# Shaping an antibody against PAI 1

The target is protease synthase and sporulation negative regulatory protein PAI 1, from Bacillota.

Target sequence: MDKVNIRECKYEDLIKVEKLQRKWANEDITYGFVPAKLSYLESKLGKYFLVAELDNNIIGFVYGTIHEAKNMSIIPNGQFYIEIDDIYILAESRKKGLGSILLDKILEVAKENGIEKSLVYSATKDMDNVIDFYKKHNYKTWYIQMFKD

Starting antibody Fv, numbered sequentially along each chain: VH: QVQLVQSGGEVKKPGASVKVSCKASGYEIDEYDMSWVRQAPGQGLEWMGWINTYNGKTNYEQKFQGRVTMTTDTSTGTAYMELRSLTSDDTAVYYCARDLLQRRYEFDQDAMGVWGQGTTVTVSS VL: DIQLTQSPDSLAVSLGERATINCKSSQSVLWLPREKNKLAWYQQKPGQPPKLLIYWDYSRHSGVPDRFSGSGSGTDFTLTISSLQAEDVAVYYCQQYYSFPLTFGGGTKVDIK

Computed backbone of the complex, before any changes:
């Protein structure tokens, strides 16, 4: 993706990100997903909300939230971590490393602010691939929830 | 400012129905889920049910199943709770209560961050 | 269904003294994705709706004075008012939002001694 620009999301981008949220919901690849509205996305603006831009089009995004750990088995009390809340790439732009680039960049921004720990959870319908993706980024599995019809 | 404004108090006879409205202002009603909670005189809080204000799905407490209906009208920003076949045991203050956080998943249980002022329903012969 | 048992039913505390309210859950309310208990505390004054004080067992809601604190261990939860003020006279409720049906504790009335 030679001309893809990864940058902080601007207020002007929110309409385009909202459209991607609806495309994500329409793909039906995540159990129980409800597309985020403009007001929710606006509340996430800041250094931990990044977009992938190609030819003035938004083709992907990632955003996260900083938390302070308390009473967690995997992160000591008082330490800060970034939770990756949503990460999405347009279907036609996938399998080109964009997801990894977005994830690497938001983790880099967090590290520049002294935050080296990260957490993610997912209700994906394609769990094997999502696990492989995060393991390539040195995430460890904490727990898995499974259901039987 | 974010607030929930409920309809006024009502006096009903046994066997009647009541429909309480809850008008949301300061936010879009379909962004946060909503619960209805009642409180009989001198008693504690009793959860009645929950509605996903985006897709209209509900979960009702067992004792109200079959006689409660919760709905949302997004065009007016108003939620409704209708309770049918009233008895004197339904005399209470009825509250709408909005989730603390914006919905991320279809079934997200959350604390109740914003409450309406309450609607007193009195059921007497 | 998850039952919440509050104790005591009522409590009288001198101004400036510590008030402690207990809530016991019949089963775990631990939400594993963040290892946080889905337990809240509400304050209700006469003639008013409940007001959220604490969520995730220890997190203070915006605008809540820091004399209010929550803690939990297993299924046992505590609301503490470190220095009781006259304006803190109210009934306090715990509530779980781990699973439907959502349930409240029976309430604890706090008065000034």
């Amino acid at each position: 993706m030679d001309k893809v620009n990864i940058r902080e999301c601007k207020y002007e981008d929110l309409i385009k990100v909202e459209k991607l949220q609806r495309k994500w919901a329409n793909e039906d690849i995540t159990y129980g997903f409800v597309p985020a509205k403009l007001s929710y996305l606006e509340s996430k603006l800041g250094k931990y909300f990044l977009v992938a831009e190609l030819d003035n089009n938004i083709i992907g995004f990632v955003y996260g939230t900083i938390h302070e750990a308390k009473n967690m088995s995997i992160i000591p009390n008082g330490q800060f971590y970034i939770e990756i809340d949503d990460i999405y790439i347009l279907a036609e732009s996938r399998k080109k490393g964009l997801g990894s680039i977005l994830l690497d960049k938001i983790l880099e921004v967090a590290k520049e602010n002294g935050i080296e720990k990260s957490l993610v959870y997912s209700a994906t319908k394609d769990m094997d691939n999502v696990i492989d993706f995060y393991k390539k980024h040195n995430y460890k599995t904490w727990y898995i929830q499974m259901f039987k019809d | 400012q974010v607030q929930l404004v409920q309809s006024g108090g009502e006096v009903k006879k046994p066997g009647a129905s009541v429909k309480v409205s809850c008008k949301a202002s300061g936010y879009e009603i379909d962004e946060y889920d909503m619960s209805w909670v009642r409180q009989a005189p001198g008693q504690g809080l009793e959860w009645m049910g929950w509605i996903n204000t985006y897709n209209g799905k509900t979960n009702y407490e067992q004792k109200f199943q079959g006689r409660v209906t919760m709905t949302t009208d997004t065009s007016t920003g108003t939620a409704y709770m209708e309770l049918r076949s009233l008895t004197s045991d339904d005399t209470a203050v009825y509250y709408c209560a909005r989730d603390l956080l914006q919905r991320r998943y279809e079934f997200d249980q959350d604390a109740m961050g914003v409450w309406g002022q309450g609607t007193t329903v009195t059921v007497s012969s | 269904d998850i039952q919440l048992t509050q104790s005591p039913d009522s409590l009288a505390v001198s101004l400036g003294e510590r008030a402690t309210i207990n809530c016991k859950s019949s089963q775990s309310v631990l939400w594993l994705p963040r290892e946080k208990n889905k337990l809240a505390w509400y304050q209700q004054k006469p003639g008013q709706p409940p007001k959220l004080l604490i969520y995730w067992d220890y997190s203070r809601h915006s605008g809540v004075p820091d004399r209010f604190s929550g803690s939990g261990s297993g299924t046992d939860f505590t609301l503490t008012i470190s220095s009781l003020q006259a304006e803190d006279v109210a009934v306090y409720y715990c509530q779980q939002y781990y699973s439907f049906p959502l349930t409240f504790g029976g309430g604890t009335k706090v008065d000034i001694k």

All structures and binding effects here come from computed models of the complex, not from measurements.

## Heavy CDR-H3 beside target V34

The first variant makes the substitution heavy R103→P, replacing an arginine that only grazes target V34. It is predicted to bind much more tightly and becomes the reference, the best design so far, on which new variants are built and judged. The proline hardly touches target V34 either. Nearby, heavy Y105 gains a contact with target A123, while heavy Q102 loses a hydrogen bond to the backbone of target Y40. Proline restricts the backbone, so it may hold the loop in a shape that suits the target.

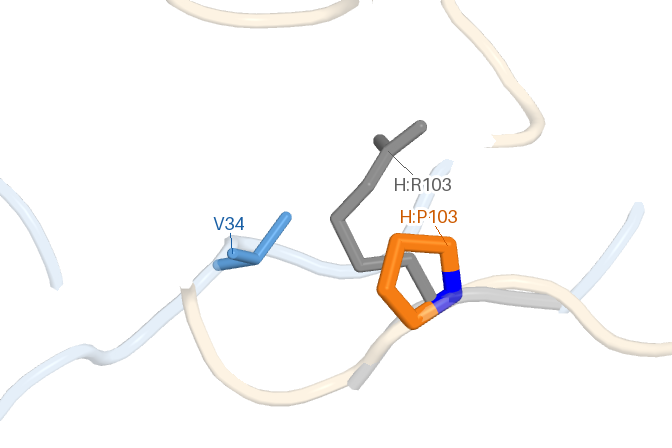
Heavy R103→P beside target V34, with the old side chain in gray, the new one in orange and the target in blue. In every panel, a dashed line is a polar contact in that particular model; the text counts only contacts that most of the models share.

## Light CDR-L1 around target W142

Light E35→F replaces a glutamate that rests against target M72, S73 and W142 and hydrogen-bonds to the side chain and backbone of that serine. The substitution is predicted to be neutral, so the reference stays. The ring lies against target N71, M72 and W142, but the hydrogen bonds disappear and heavy Y105 loses target A123. The new packing may roughly offset these losses.

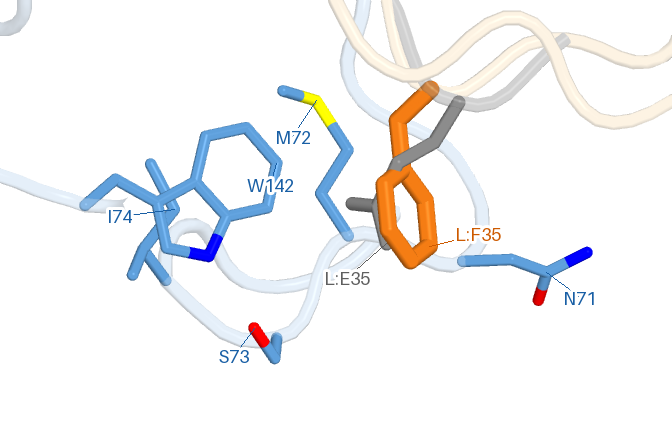
Light E35→F with target N71, M72, S73, I74 and W142.

Light L32→F enlarges a leucine that leans on target Y143. Predicted affinity is about the same, and the leucine stays. Phenylalanine reaches target W142 as well as Y143, but the extra aromatic contact seems to add little.

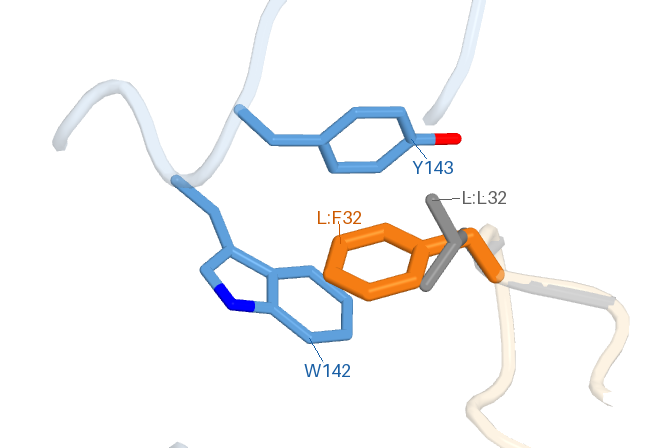
Light L32→F beside target W142 and Y143.

## The heavy chain along target K37 to Y40

Heavy Q102→P changes a glutamine that hydrogen-bonds to target S39 and lies against target Y40. This variant is predicted to bind more weakly and is set aside. Proline still meets the tyrosine, but its side chain cannot bond to the serine. That missing bond, or a backbone constraint in an unsuitable place, could explain the loss.

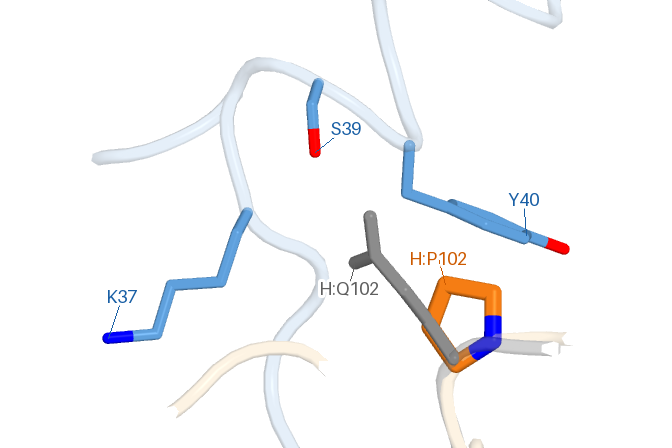
Heavy Q102→P near target K37, S39 and Y40.

In CDR-H1, heavy E31→Y replaces a glutamate that touches target K37 and also bonds to target S39. The computed effect is neutral, leaving the reference unchanged. Tyrosine keeps the lysine contact but gives up the hydrogen bond. Heavy D30 also loses its salt bridge to target K37, heavy Y54 its contact with target P35, and heavy Y105 its contact with target G32. The contacts do not explain why this costs so little.

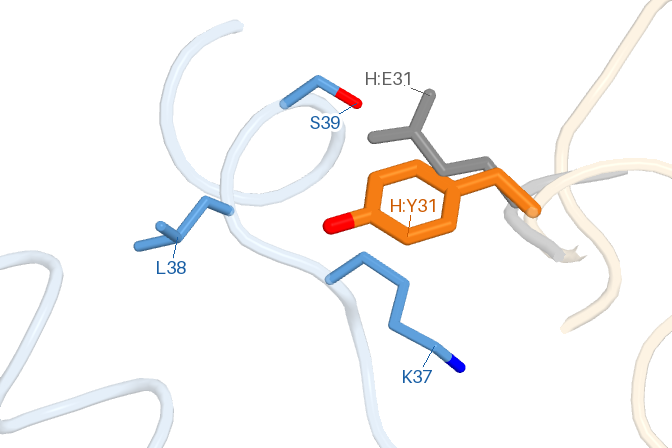
Heavy E31→Y with target K37, L38 and S39.

Heavy Q102→R puts a longer, positively charged side chain where glutamine meets target S39 and Y40. The result is a large predicted loss, and glutamine stays. The model finds no reliable binding arrangement, so new contacts cannot be assigned. Crowding, or repulsion from nearby target K37, is a possible cause.

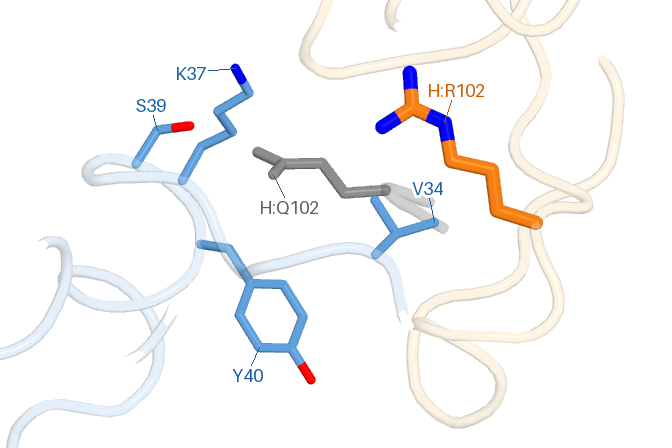
Heavy Q102→R, overlaid on the reference pose, with target V34, K37, S39 and Y40.

## Polar contacts on both chains

The next variant combines heavy Y54→F, heavy Q102→S, heavy R104→N and light R34→P. In the reference, heavy Y54 covers target V34, P35 and K37, heavy Q102 meets target S39 and Y40, and light R34 forms a salt bridge with target E83. Heavy R104 hydrogen-bonds to target Q21, Y63 and the V34 backbone, lies along target A36 and Y40, and pairs with target D86.

Predicted affinity is far lower, and the set is dropped. Again the antibody cannot be placed with confidence. Removing arginines that pair with the target's acidic residues is a plausible cause, but no single substitution can be blamed.

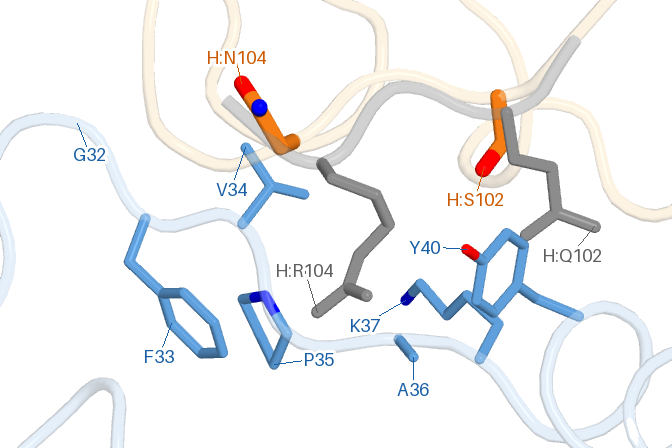
Heavy R104→N and Q102→S, overlaid on the reference pose, with target G32 through K37 and Y40.

## Heavy CDR-H3 at target G32, and the surrounding loops

Another variant joins heavy D33→S, heavy E106→V, light L32→F and light F100→S. Heavy E106 sits against target G32, with a hydrogen bond between their backbones, and light L32 touches target Y143. Neither heavy D33 nor light F100 has a consistent partner on the target.

The combination is predicted to be beneficial and becomes the reference. Heavy V106 keeps the contact and backbone bond with target G32, light F32 adds target W142, and neither serine engages the target steadily. Heavy Y54 loses touch with target K37. Valine may favor an extended backbone, and shedding negative charge may help, but the gain belongs to the set as a whole.

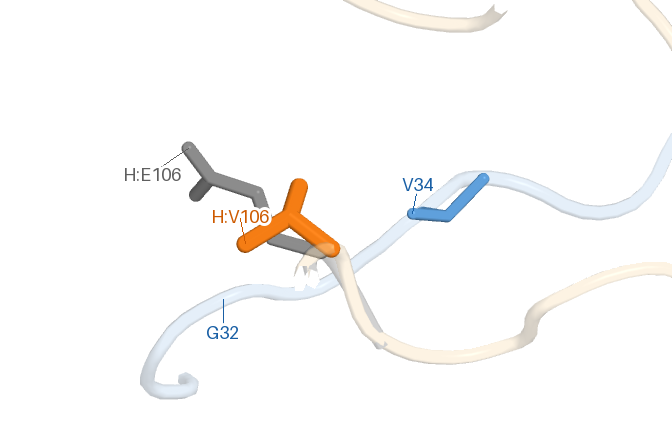
Heavy E106→V beside target G32 and V34.

Heavy F107→W enlarges a ring that only brushes target Y31 and G32. The change is computed to be favorable and is carried into the reference. Tryptophan settles against both residues and reaches target A123 too. Its larger ring system probably fills space that phenylalanine leaves open.

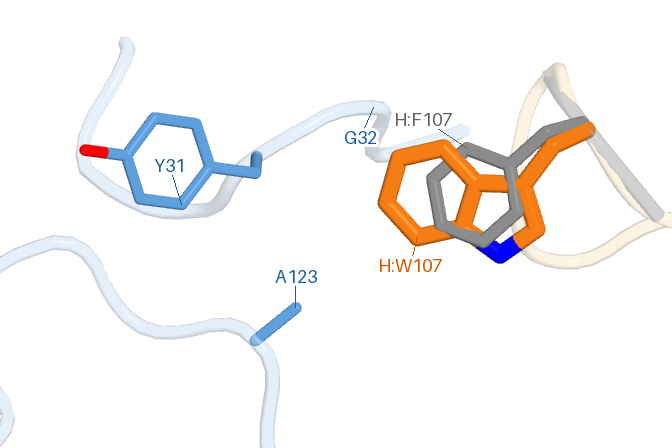
Heavy F107→W with target Y31, G32 and A123.

Heavy P103→M puts a flexible side chain in place of the proline that skims target V34. This variant is predicted to bind much more weakly, so proline stays. Methionine makes equally marginal contact with target V34, and heavy Y105 loses its contact with target G32. With so little direct contact at stake, loop shape is the likelier explanation.

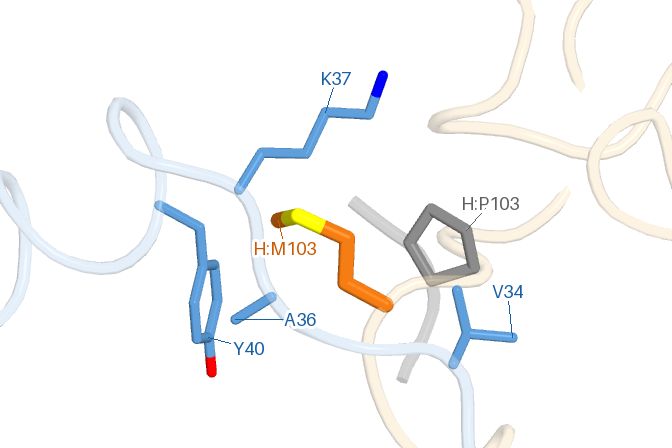
Heavy P103→M near target V34, A36, K37 and Y40.

## Light CDR-L1 and heavy CDR-H1 and H2

Light F32→L restores the starting residue where phenylalanine touches target W142 and Y143. The reversal is predicted to be neutral, and the reference keeps phenylalanine. Leucine contacts only target Y143. Since the swap makes little difference in either direction, the earlier combined gain probably depends on one or more of its other substitutions.

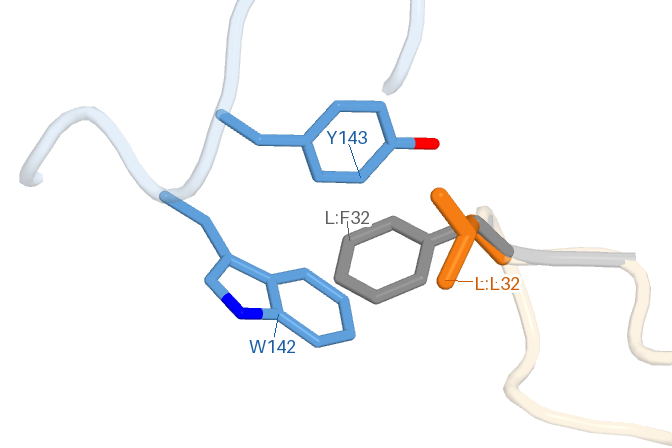
Light F32→L beside target W142 and Y143.

Heavy E31→D, heavy Y54→T, light R34→M and light E35→R come together in one variant. Beforehand, heavy E31 meets target K37 and S39, and heavy Y54 covers target V34 and P35. Light R34 rests on target H67 and pairs with target E83, while light E35 bonds to target S73 and touches target M72 and W142.

The set is computed to be strongly unfavorable and is not kept. Heavy D31 retains the bond to target S39 and gains a salt bridge to target K37, which heavy T54 only just reaches. Light M34 keeps target H67 but loses the salt bridge. Light R35 contacts target N71, M72 and W142, trading the serine bonds for a bond to the target N71 backbone. Other substitutions at heavy 31 and light 35 are tolerated, so suspicion falls on the lost heavy Y54 ring and light R34 charge, though neither is tested alone.

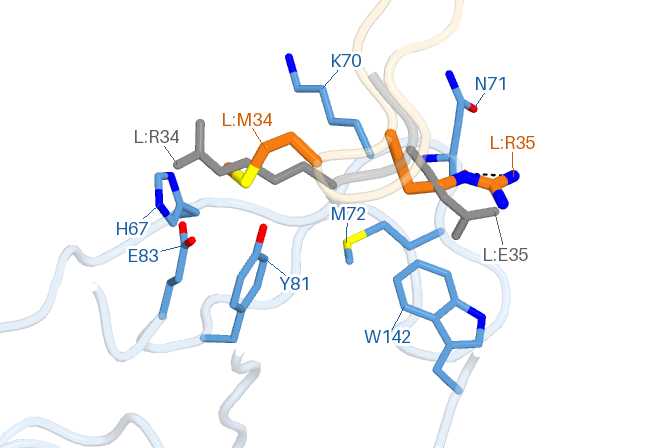
Light E35→R and R34→M with target H67, K70, N71, M72, Y81, E83 and W142.

## Heavy CDR-H3 between target V34 and Y40

Heavy P103→R returns the starting arginine to the spot where proline makes glancing contact with target V34. It is predicted to be strongly deleterious, and the reference stands. Arginine now makes fuller contact with target V34, and heavy Y105 gains target F33, so the contacts do not account for the loss. A backbone role for proline would fit both the arginine and methionine results.

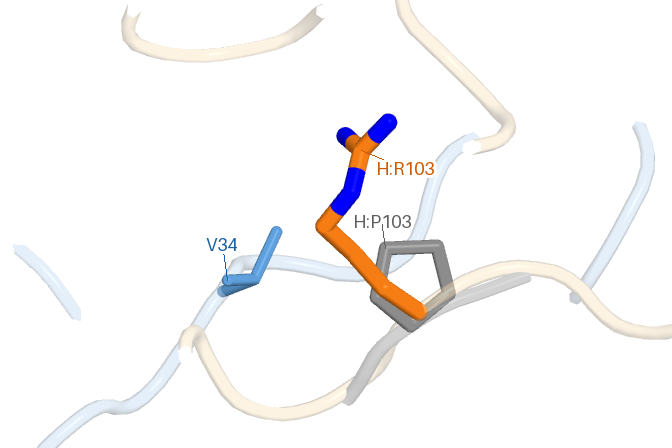
Heavy P103→R beside target V34.

Heavy Q102→P is tried on the current reference, where glutamine still bonds to target S39 and touches target Y40. Predicted affinity is again lower, and glutamine is retained. Proline keeps only the tyrosine contact. Seeing this in two backgrounds suggests that the position needs glutamine's hydrogen bond, its backbone freedom, or both.

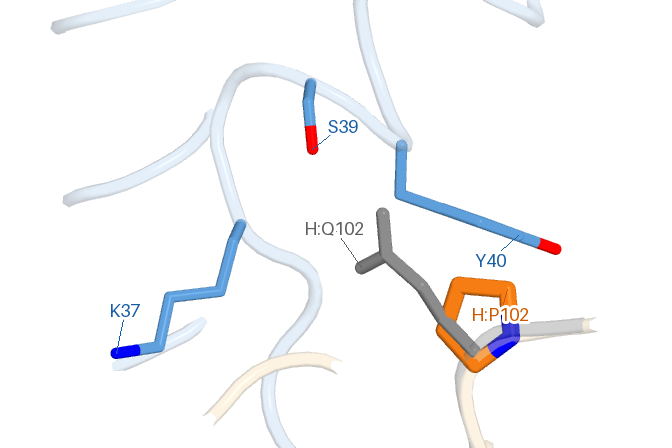
Heavy Q102→P with target K37, S39 and Y40.

## The whole interface

The best design is the reference established by heavy F107→W. It also carries heavy D33→S, R103→P and E106→V, and light L32→F and F100→S. It is predicted to bind much more tightly than the starting antibody, with a confidently modelled interface.

Final sequence: VH: QVQLVQSGGEVKKPGASVKVSCKASGYEIDEYSMSWVRQAPGQGLEWMGWINTYNGKTNYEQKFQGRVTMTTDTSTGTAYMELRSLTSDDTAVYYCARDLLQPRYVWDQDAMGVWGQGTTVTVSS VL: DIQLTQSPDSLAVSLGERATINCKSSQSVLWFPREKNKLAWYQQKPGQPPKLLIYWDYSRHSGVPDRFSGSGSGTDFTLTISSLQAEDVAVYYCQQYYSSPLTFGGGTKVDIK

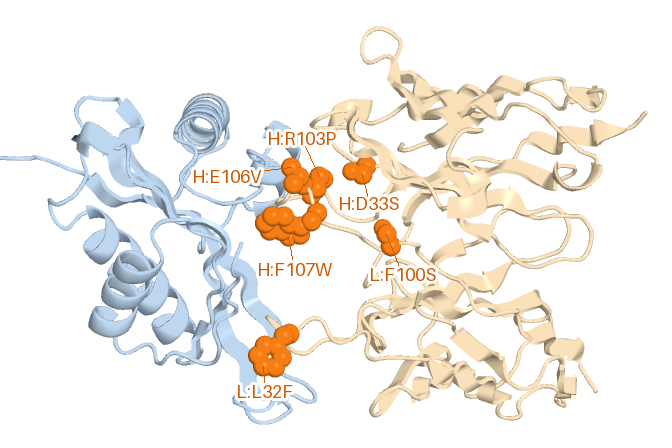
The final complex, with the target in pale blue, the antibody in pale orange and side chains that differ from the start as orange spheres.

## What this target wants from a binder

The clearest predicted preferences lie in CDR-H3. They favor glutamine at heavy 102 for target S39 and Y40, proline at heavy 103, probably for loop shape, and a large aromatic at heavy 107 against target Y31, G32 and A123. Heavy 106 bonds to target G32 through its backbone and does not need an acidic side chain.

The predictions also favor keeping arginines at heavy 104 and light 34, opposite target D86 and E83, and tyrosine at heavy 54 over target V34 and P35, although that evidence comes only from combined substitutions. There is more freedom at light 32 (leucine or phenylalanine), light 35 (glutamate or phenylalanine) and heavy 31 (glutamate or tyrosine).

The choices predicted to hurt are proline or arginine at heavy 102, long flexible residues in place of heavy P103, and removing salt bridges together with other contacts. Added contact alone is a poor guide here, since the strongest single gain comes from a proline that scarcely meets the target.